# Nanobody recognition of a DUF2019 domain-containing protein

The target was a DUF2019 domain-containing protein from Aurantimonas sp. CSK15Z-1.

Target sequence: MTTQPLISLTLQELVAEFVEVSLQQERAERLLEQSKINRAVRRRFEIRDELKCRDGDQRRMLRDLYDHPSSQVQLNAASSTLFHFPEEARQKIEYLSRWEVGLVALEARTLLSALDKRGWVPT

Starting nanobody, numbered sequentially along the chain: EVQLVESGGGVVQPGGSLRLSCVASRIDSIINAVAWYRQTPGNQRDWLATIFPDGSTEYADSVKGRFTVSRDNAKNTVYLQMNSLRPEDTALYYCRDAQLGYWGQGTLVTVSS

Backbone model:
Amino acid sequence: MTTQPLISLTLQELVAEFVEVSLQQERAERLLEQSKINRAVRRRFEIRDELKCRDGDQRRMLRDLYDHPSSQVQLNAASSTLFHFPEEARQKIEYLSRWEVGLVALEARTLLSALDKRGWVPT
Amino acid sequence: EVQLVESGGGVVQPGGSLRLSCVASRIDSIINAVAWYRQTPGNQRDWLATIFPDGSTEYADSVKGRFTVSRDNAKNTVYLQMNSLRPEDTALYYCRDAQLGYWGQGTLVTVSS
């Protein structure tokens, strides 16, 4: 995968990188490789922040990933687009919390609790 | 970058107690939930407890009544108080920023006579 500065990537390249690091996170979590998990998560937030800084806040492009085969990609995309699609993104997170298993389901449940109990507002 | 560091693990006899700490750099205490997990070799990680920024908590049934999670926002630290420890509690214990997904490196708890 690319080591180029994120500012030099096109929007489509940024979305592709978002998928790639989400899959790296999924693999590292399955293999219990803590430093690799944290590296993938850090990179994912850098990509999200770059998308946010592009004209018109291009995080909305991640909505196309709600139907990705990987539940980790789905969760990461939905959580990154709550500001843009609060109802649709929440519905995806609720689906994952109810129908997925393991860490993805727990992450989805925790995110819903933060939205409901903590006054957290996506920005 | 967020870093989480667990400490307080060690060897304790059955029935004993330990208090684990999770110190976070750059975590905003109001915004982030912190969760504790444990893991034995060859097994998936078990979720134990989560504490939310407002101090509310959730626990797995397996530890309810024995484990207590708390936080000290001034120190960016979350604690796991473990009482009435049993040999099956032997594991690597991890804290995790449950909103961002970062993990600590773990602290080992061994419960044996």

Every structure and binding outcome described here was predicted by computation, not measured.

## Tyr98 and Met102

The first candidate had tyrosine in place of Ala98 and methionine in place of Tyr102, both in the nanobody's CDR3, and was predicted to bind worse than the starting design. Tyr98 reached the target's Glu107 as well as Thr110. However, where the ring of Tyr102 had covered the target's Asn38, Val41 and Arg42, methionine held only Arg42, and the binder's Leu100 lost Phe45. That shrinking surface may have outweighed the gain.

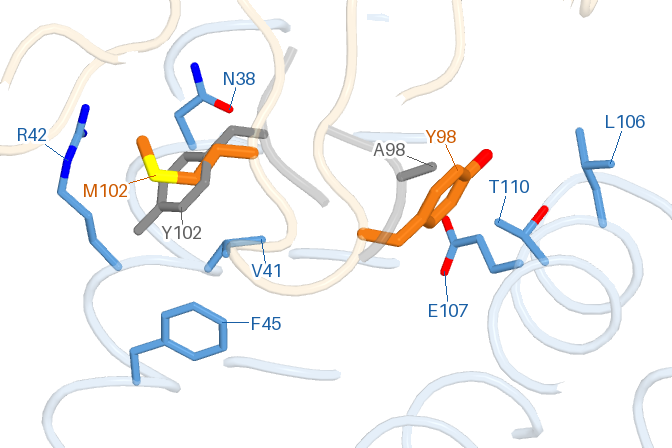
Met102 and Tyr98 near target Asn38, Val41, Arg42, Glu107 and Thr110, with old side chains gray, new ones orange and target residues blue. In every panel, a dashed line is a polar contact in that particular model; the text counts only contacts that most of the models share.

## Ser98

Serine in place of Ala98 came out ahead in the prediction and gave a new incumbent, the design against which the next candidates were compared. Both residues rested against the target's Thr110. A small hydroxyl might suit this polar neighbor, but the contacts did not explain the gain.

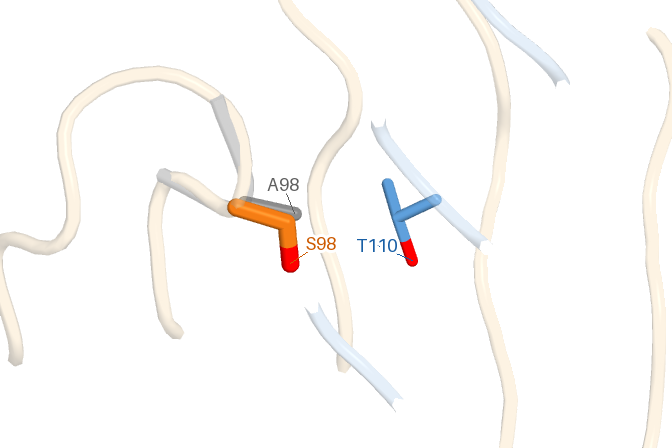
Serine in place of Ala98, beside target Thr110.

## Trp53 and Thr101

With tryptophan in place of Pro53 in CDR2 and threonine in place of Gly101 in CDR3, the modelled interaction got weaker. Trp53 exchanged proline's contact with the target's Arg118 for Lys117 and Trp120, while Thr101 met Phe45. Elsewhere, the binder's Arg45 lost the target's Leu32, and Arg96 lost Leu103. Adding a branched side chain at glycine may have disturbed the loop. Neither replacement was kept.

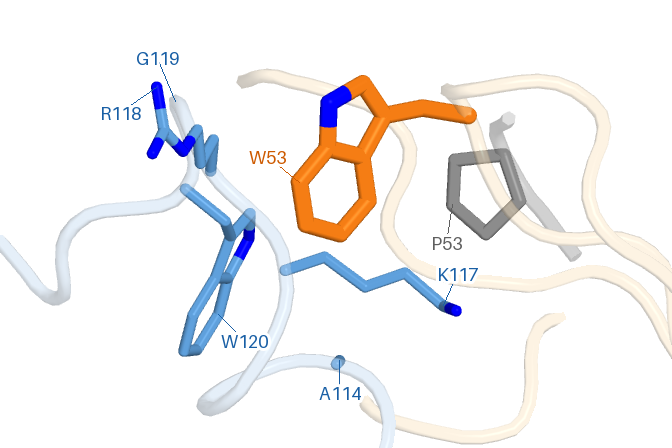
Tryptophan in place of Pro53, near target Lys117, Arg118 and Trp120.

## Ser52, Asn96 and Lys99

Serine in place of Phe52, asparagine in place of Arg96 and lysine in place of Gln99 were together expected to reduce affinity sharply. The CDR2 ring at 52 had lain against the target's Thr110 and Ser113, whereas serine met only Lys117. In CDR3, Asn96 gave up arginine's salt bridge to the target's Glu107. Lys99 reached the target's Trp120, but the nanobody shifted position, plausibly for want of those anchors.

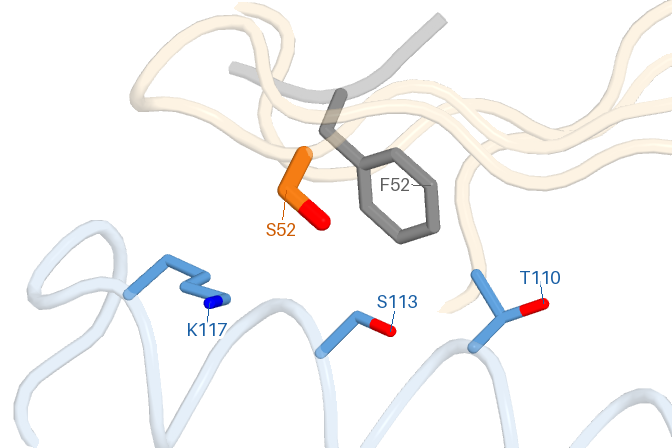
Serine in place of Phe52, near target Thr110, Ser113 and Lys117.

## Pro52

Proline in place of Phe52 was predicted to be harmful. It made no lasting contact where phenylalanine had covered the target's Thr110 and Ser113, and the binder's framework Trp47 lost Leu106. This single replacement suggested that the ring mattered, although proline could also have constrained the backbone.

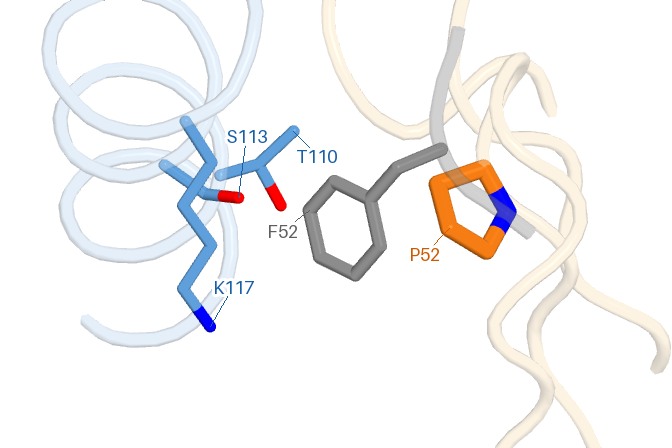
Proline in place of Phe52, near target Thr110, Ser113 and Lys117.

## Val33 and Trp53

A candidate with valine in place of Ala33 in CDR1 and tryptophan in place of Pro53 was predicted to bind far better and became the incumbent. Valine, like alanine, only grazed the target's Thr110. Trp53 spread across the target's Ala114, Lys117 and Trp120, while the binder's Phe52 gained Ala114 and Lys117, and Ser56 hydrogen-bonded to Lys117.

A broad indole suits such a surface of aromatic and aliphatic carbon. Yet Trp53 had fallen behind when paired with Thr101, so its value appeared to depend on the accompanying replacement.

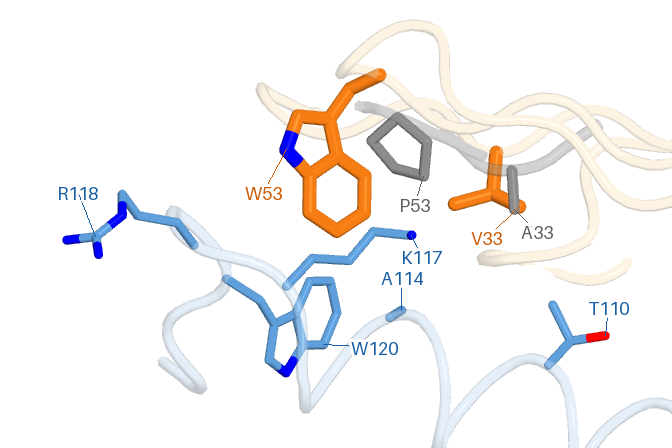
Trp53 and Val33 near target Thr110, Ala114, Lys117 and Trp120.

## Leu31 and Pro53

Leucine in place of Ile31 in CDR1, with proline in place of Trp53, came out far behind in the prediction. Neither residue at 31 engaged the target consistently. Proline returned to the target's Arg118, abandoning Ala114, Lys117 and Trp120, and the hydrogen bond from the binder's Ser56 to Lys117 disappeared. Removal of the indole was the likelier cause, and the incumbent retained it.

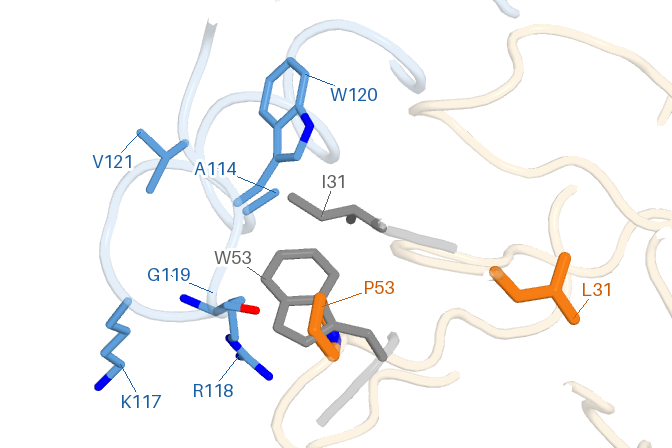
Pro53 and Leu31 near target Ala114, Lys117, Arg118 and Trp120.

## Gln54 and Tyr58

Glutamine in place of Asp54 and tyrosine in place of Glu58, both in CDR2, were predicted to be very harmful together. Asp54 had brushed the target's Lys117, and Glu58 had formed a salt bridge with Arg109 and a hydrogen bond with Ser113. The candidate could not be placed reliably, leaving its contacts unknown. Removing negative charge opposite this basic stretch was a possible explanation.

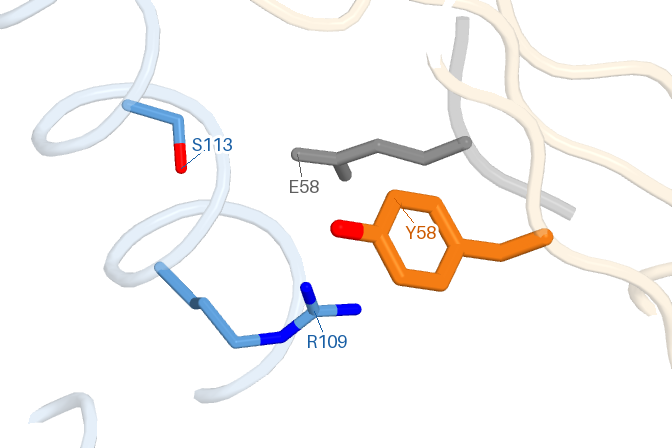
Tyrosine in place of Glu58, with target Arg109 and Ser113.

## Asn98 and Ile99

Asparagine in place of Ser98 and isoleucine in place of Gln99 left predicted binding about the same, and the incumbent stayed. Asn98 sat closer against the target's Thr110. Ile99 met the target's Thr110, Leu111 and Trp120, where glutamine had only skimmed Trp120. These gains may have been offset by lost hydrogen bonds, from the binder's Glu58 to Ser113 and from its Trp103 to Glu29.

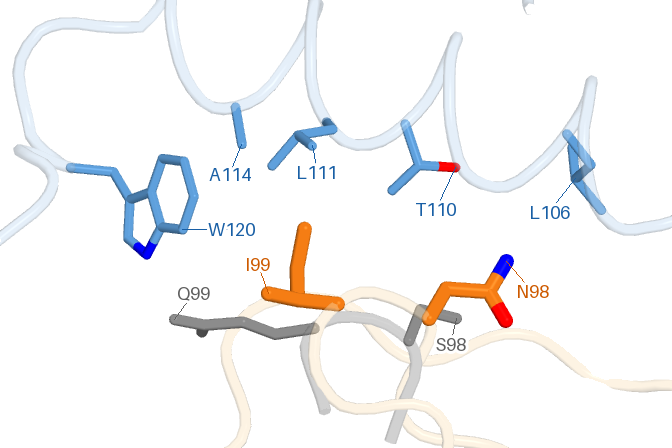
Ile99 and Asn98 near target Thr110, Leu111 and Trp120.

## Gln31, Tyr52 and Leu99

The modelled interaction got stronger with glutamine in place of Ile31, tyrosine in place of Phe52 and leucine in place of Gln99, and this candidate became the incumbent. Gln31 reached the target's Trp120, and Leu99 settled against Leu111 and Trp120, a natural setting for a nonpolar side chain. Tyr52 traded contacts with the target's Thr110, Ala114 and Lys117 for Arg118, and hydrogen-bonded to Ser113 as the binder's Glu58 let go of it. No one replacement could be credited separately.

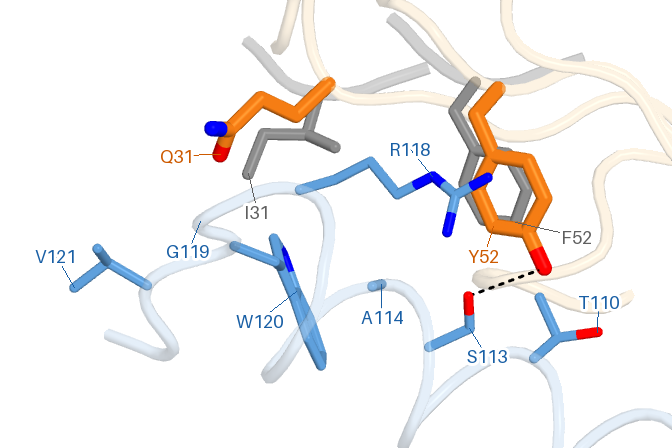
Tyr52 and Gln31 near target Ser113, Arg118 and Trp120.

## Leu96 and Asn98

Leucine in place of Arg96, combined with asparagine in place of Ser98, was expected to reduce affinity greatly. Leucine could not reproduce the salt bridge to the target's Glu107 and found no stable partner. Asn98 met the target's Thr110, but the binder's Glu1 lost its salt bridge to Arg42. Since Asn98 had been tolerated alongside Ile99, the missing charge at 96 seemed the more probable cause.

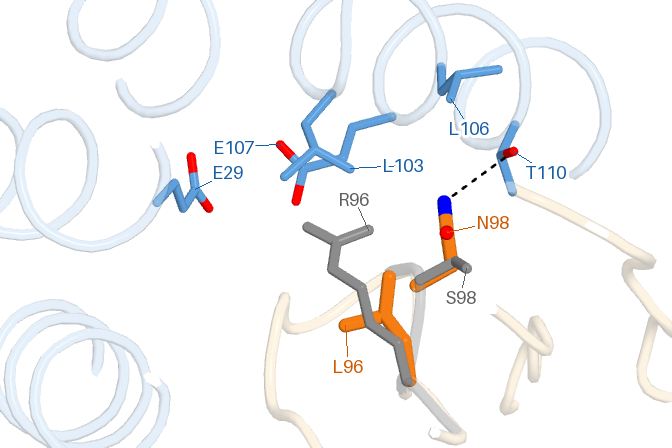
Asn98 and Leu96 near target Glu107 and Thr110.

## Ile33, Tyr98 and Val99

The next candidate carried isoleucine in place of Val33, tyrosine in place of Ser98 and valine in place of Leu99, and was predicted to bind much worse. Ile33 kept the target's Thr110, and Tyr98 pressed against Glu107 and Thr110. The shorter Val99 lost the target's Leu111 and Trp120, and the binder's framework Tyr94 lost its hydrogen bond to Gln34. Bulk at 98 apparently could not compensate, and may itself have interfered.

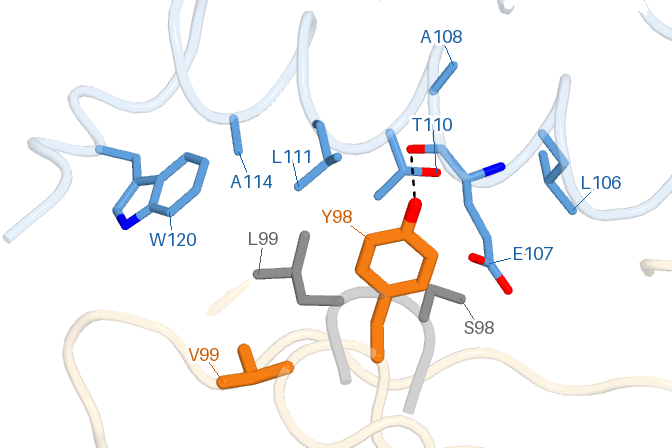
Tyr98 and Val99 near target Glu107, Thr110, Leu111 and Trp120.

## Asp100, Tyr101 and Arg102

Aspartate in place of Leu100, tyrosine in place of Gly101 and arginine in place of Tyr102 made the modelled interaction far weaker. Asp100 still met the target's Phe45, but now set a charge against a nonpolar ring. Tyr101 reached the target's Val41, Arg44 and Glu107, which glycine had at most grazed. Arg102 surrendered tyrosine's hold on the target's Arg42 and Phe45 and only brushed Asn38 and Val41. Charged residues probably suited this partly hydrophobic patch poorly.

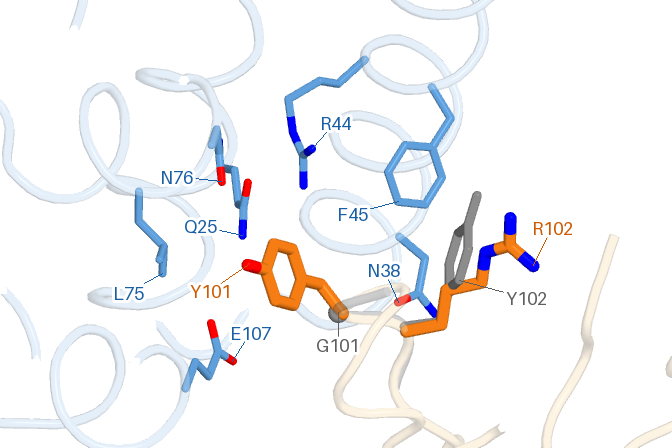
Tyr101 and Arg102 near target Asn38, Arg44, Phe45 and Glu107.

## Leu53 and Val96

With leucine in place of Trp53 and valine in place of Arg96, the candidate fell far behind in the prediction. Tryptophan had covered the target's Ala114, Arg118 and Trp120, whereas leucine lost Ala114 and made only glancing contact with the others. Val96 forfeited the salt bridge to the target's Glu107. Either loss could have been responsible.

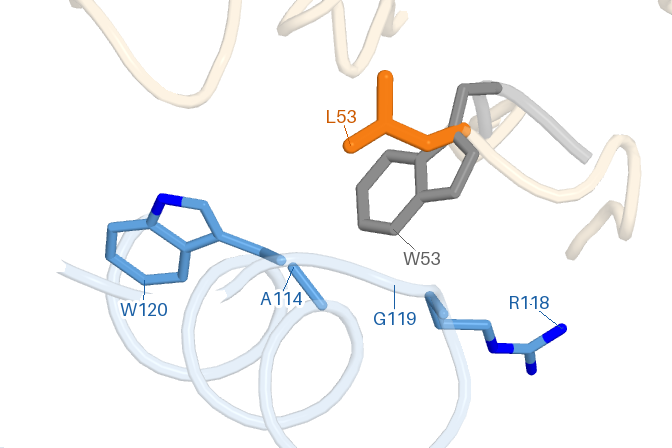
Leucine in place of Trp53, near target Ala114, Arg118 and Trp120.

## Leu52 and Phe99

Leucine in place of Tyr52 and phenylalanine in place of Leu99 were expected to lower affinity substantially. Leu52 met the target's Lys117 but lost Arg118 and the hydrogen bond to Ser113. Phe99 kept the target's Leu111 and Trp120 and added Ala114, yet the binder's Tyr94 and Tyr102 lost Gln34 and Phe45, respectively. The missing tyrosine, the larger ring at 99, or both may have unsettled the fit.

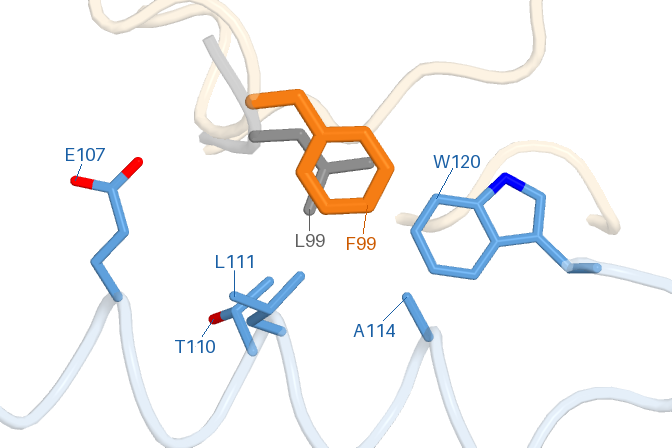
Phenylalanine in place of Leu99, near target Leu111, Ala114 and Trp120.

## His52 and Ile99

Histidine in place of Tyr52, with isoleucine in place of Leu99, was predicted to bind worse. Ile99 preserved the contacts with the target's Leu111 and Trp120. His52 exchanged the target's Ser113 and Arg118 for Lys117, and the neighboring Trp53 of the binder lost Ala114 and Trp120. This pointed toward position 52, where a smaller ring may have supported CDR2 less well.

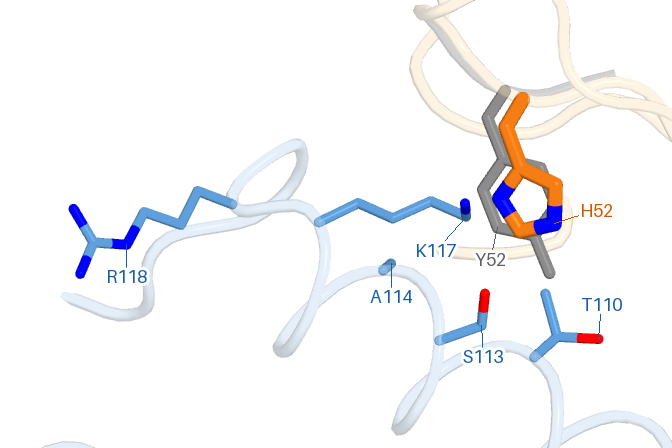
Histidine in place of Tyr52, near target Ser113, Lys117 and Arg118.

## What the predictions favored

The best design carried Gln31, Val33, Tyr52, Trp53, Ser98 and Leu99. It was predicted to bind far better than the starting nanobody, with a confidently modelled interface.

Final sequence: EVQLVESGGGVVQPGGSLRLSCVASRIDSIQNVVAWYRQTPGNQRDWLATIYWDGSTEYADSVKGRFTVSRDNAKNTVYLQMNSLRPEDTALYYCRDSLLGYWGQGTLVTVSS

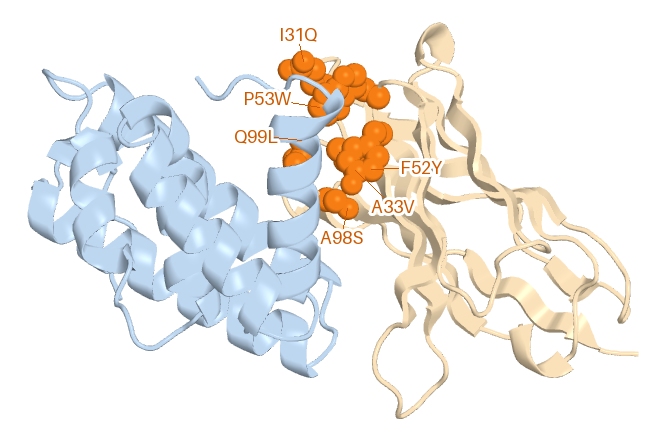
The final complex, with the target pale blue, the binder pale orange and side chains that differ from the start as orange spheres.

The predictions favored enclosing the target's Trp120 with a broad aromatic at binder position 53, leucine at 99 and glutamine at 31. They favored tyrosine at 52 for the target's Ser113 and Arg118, with modest side chains, Val33 and Ser98, beside Thr110. The binder's Arg96 paired with Glu107, while Leu100 and Tyr102, separated by glycine, covered the target's Asn38, Val41, Arg42 and Phase-adjacent nonpolar surface at Phe45. The unaltered framework contributed too, with Tyr37 and Trp47 against the target's Leu106, and Arg45, Tyr94 and Trp103 around Gln34.

Most replacements were tested in groups, so individual preferences remained inferences. On that basis, the predictions argued against smaller residues at 52 or 53, neutralizing Arg96, removing Asp54 and Glu58 together, placing tyrosine at 98, enlarging Gly101, and introducing charges at 100 and 102.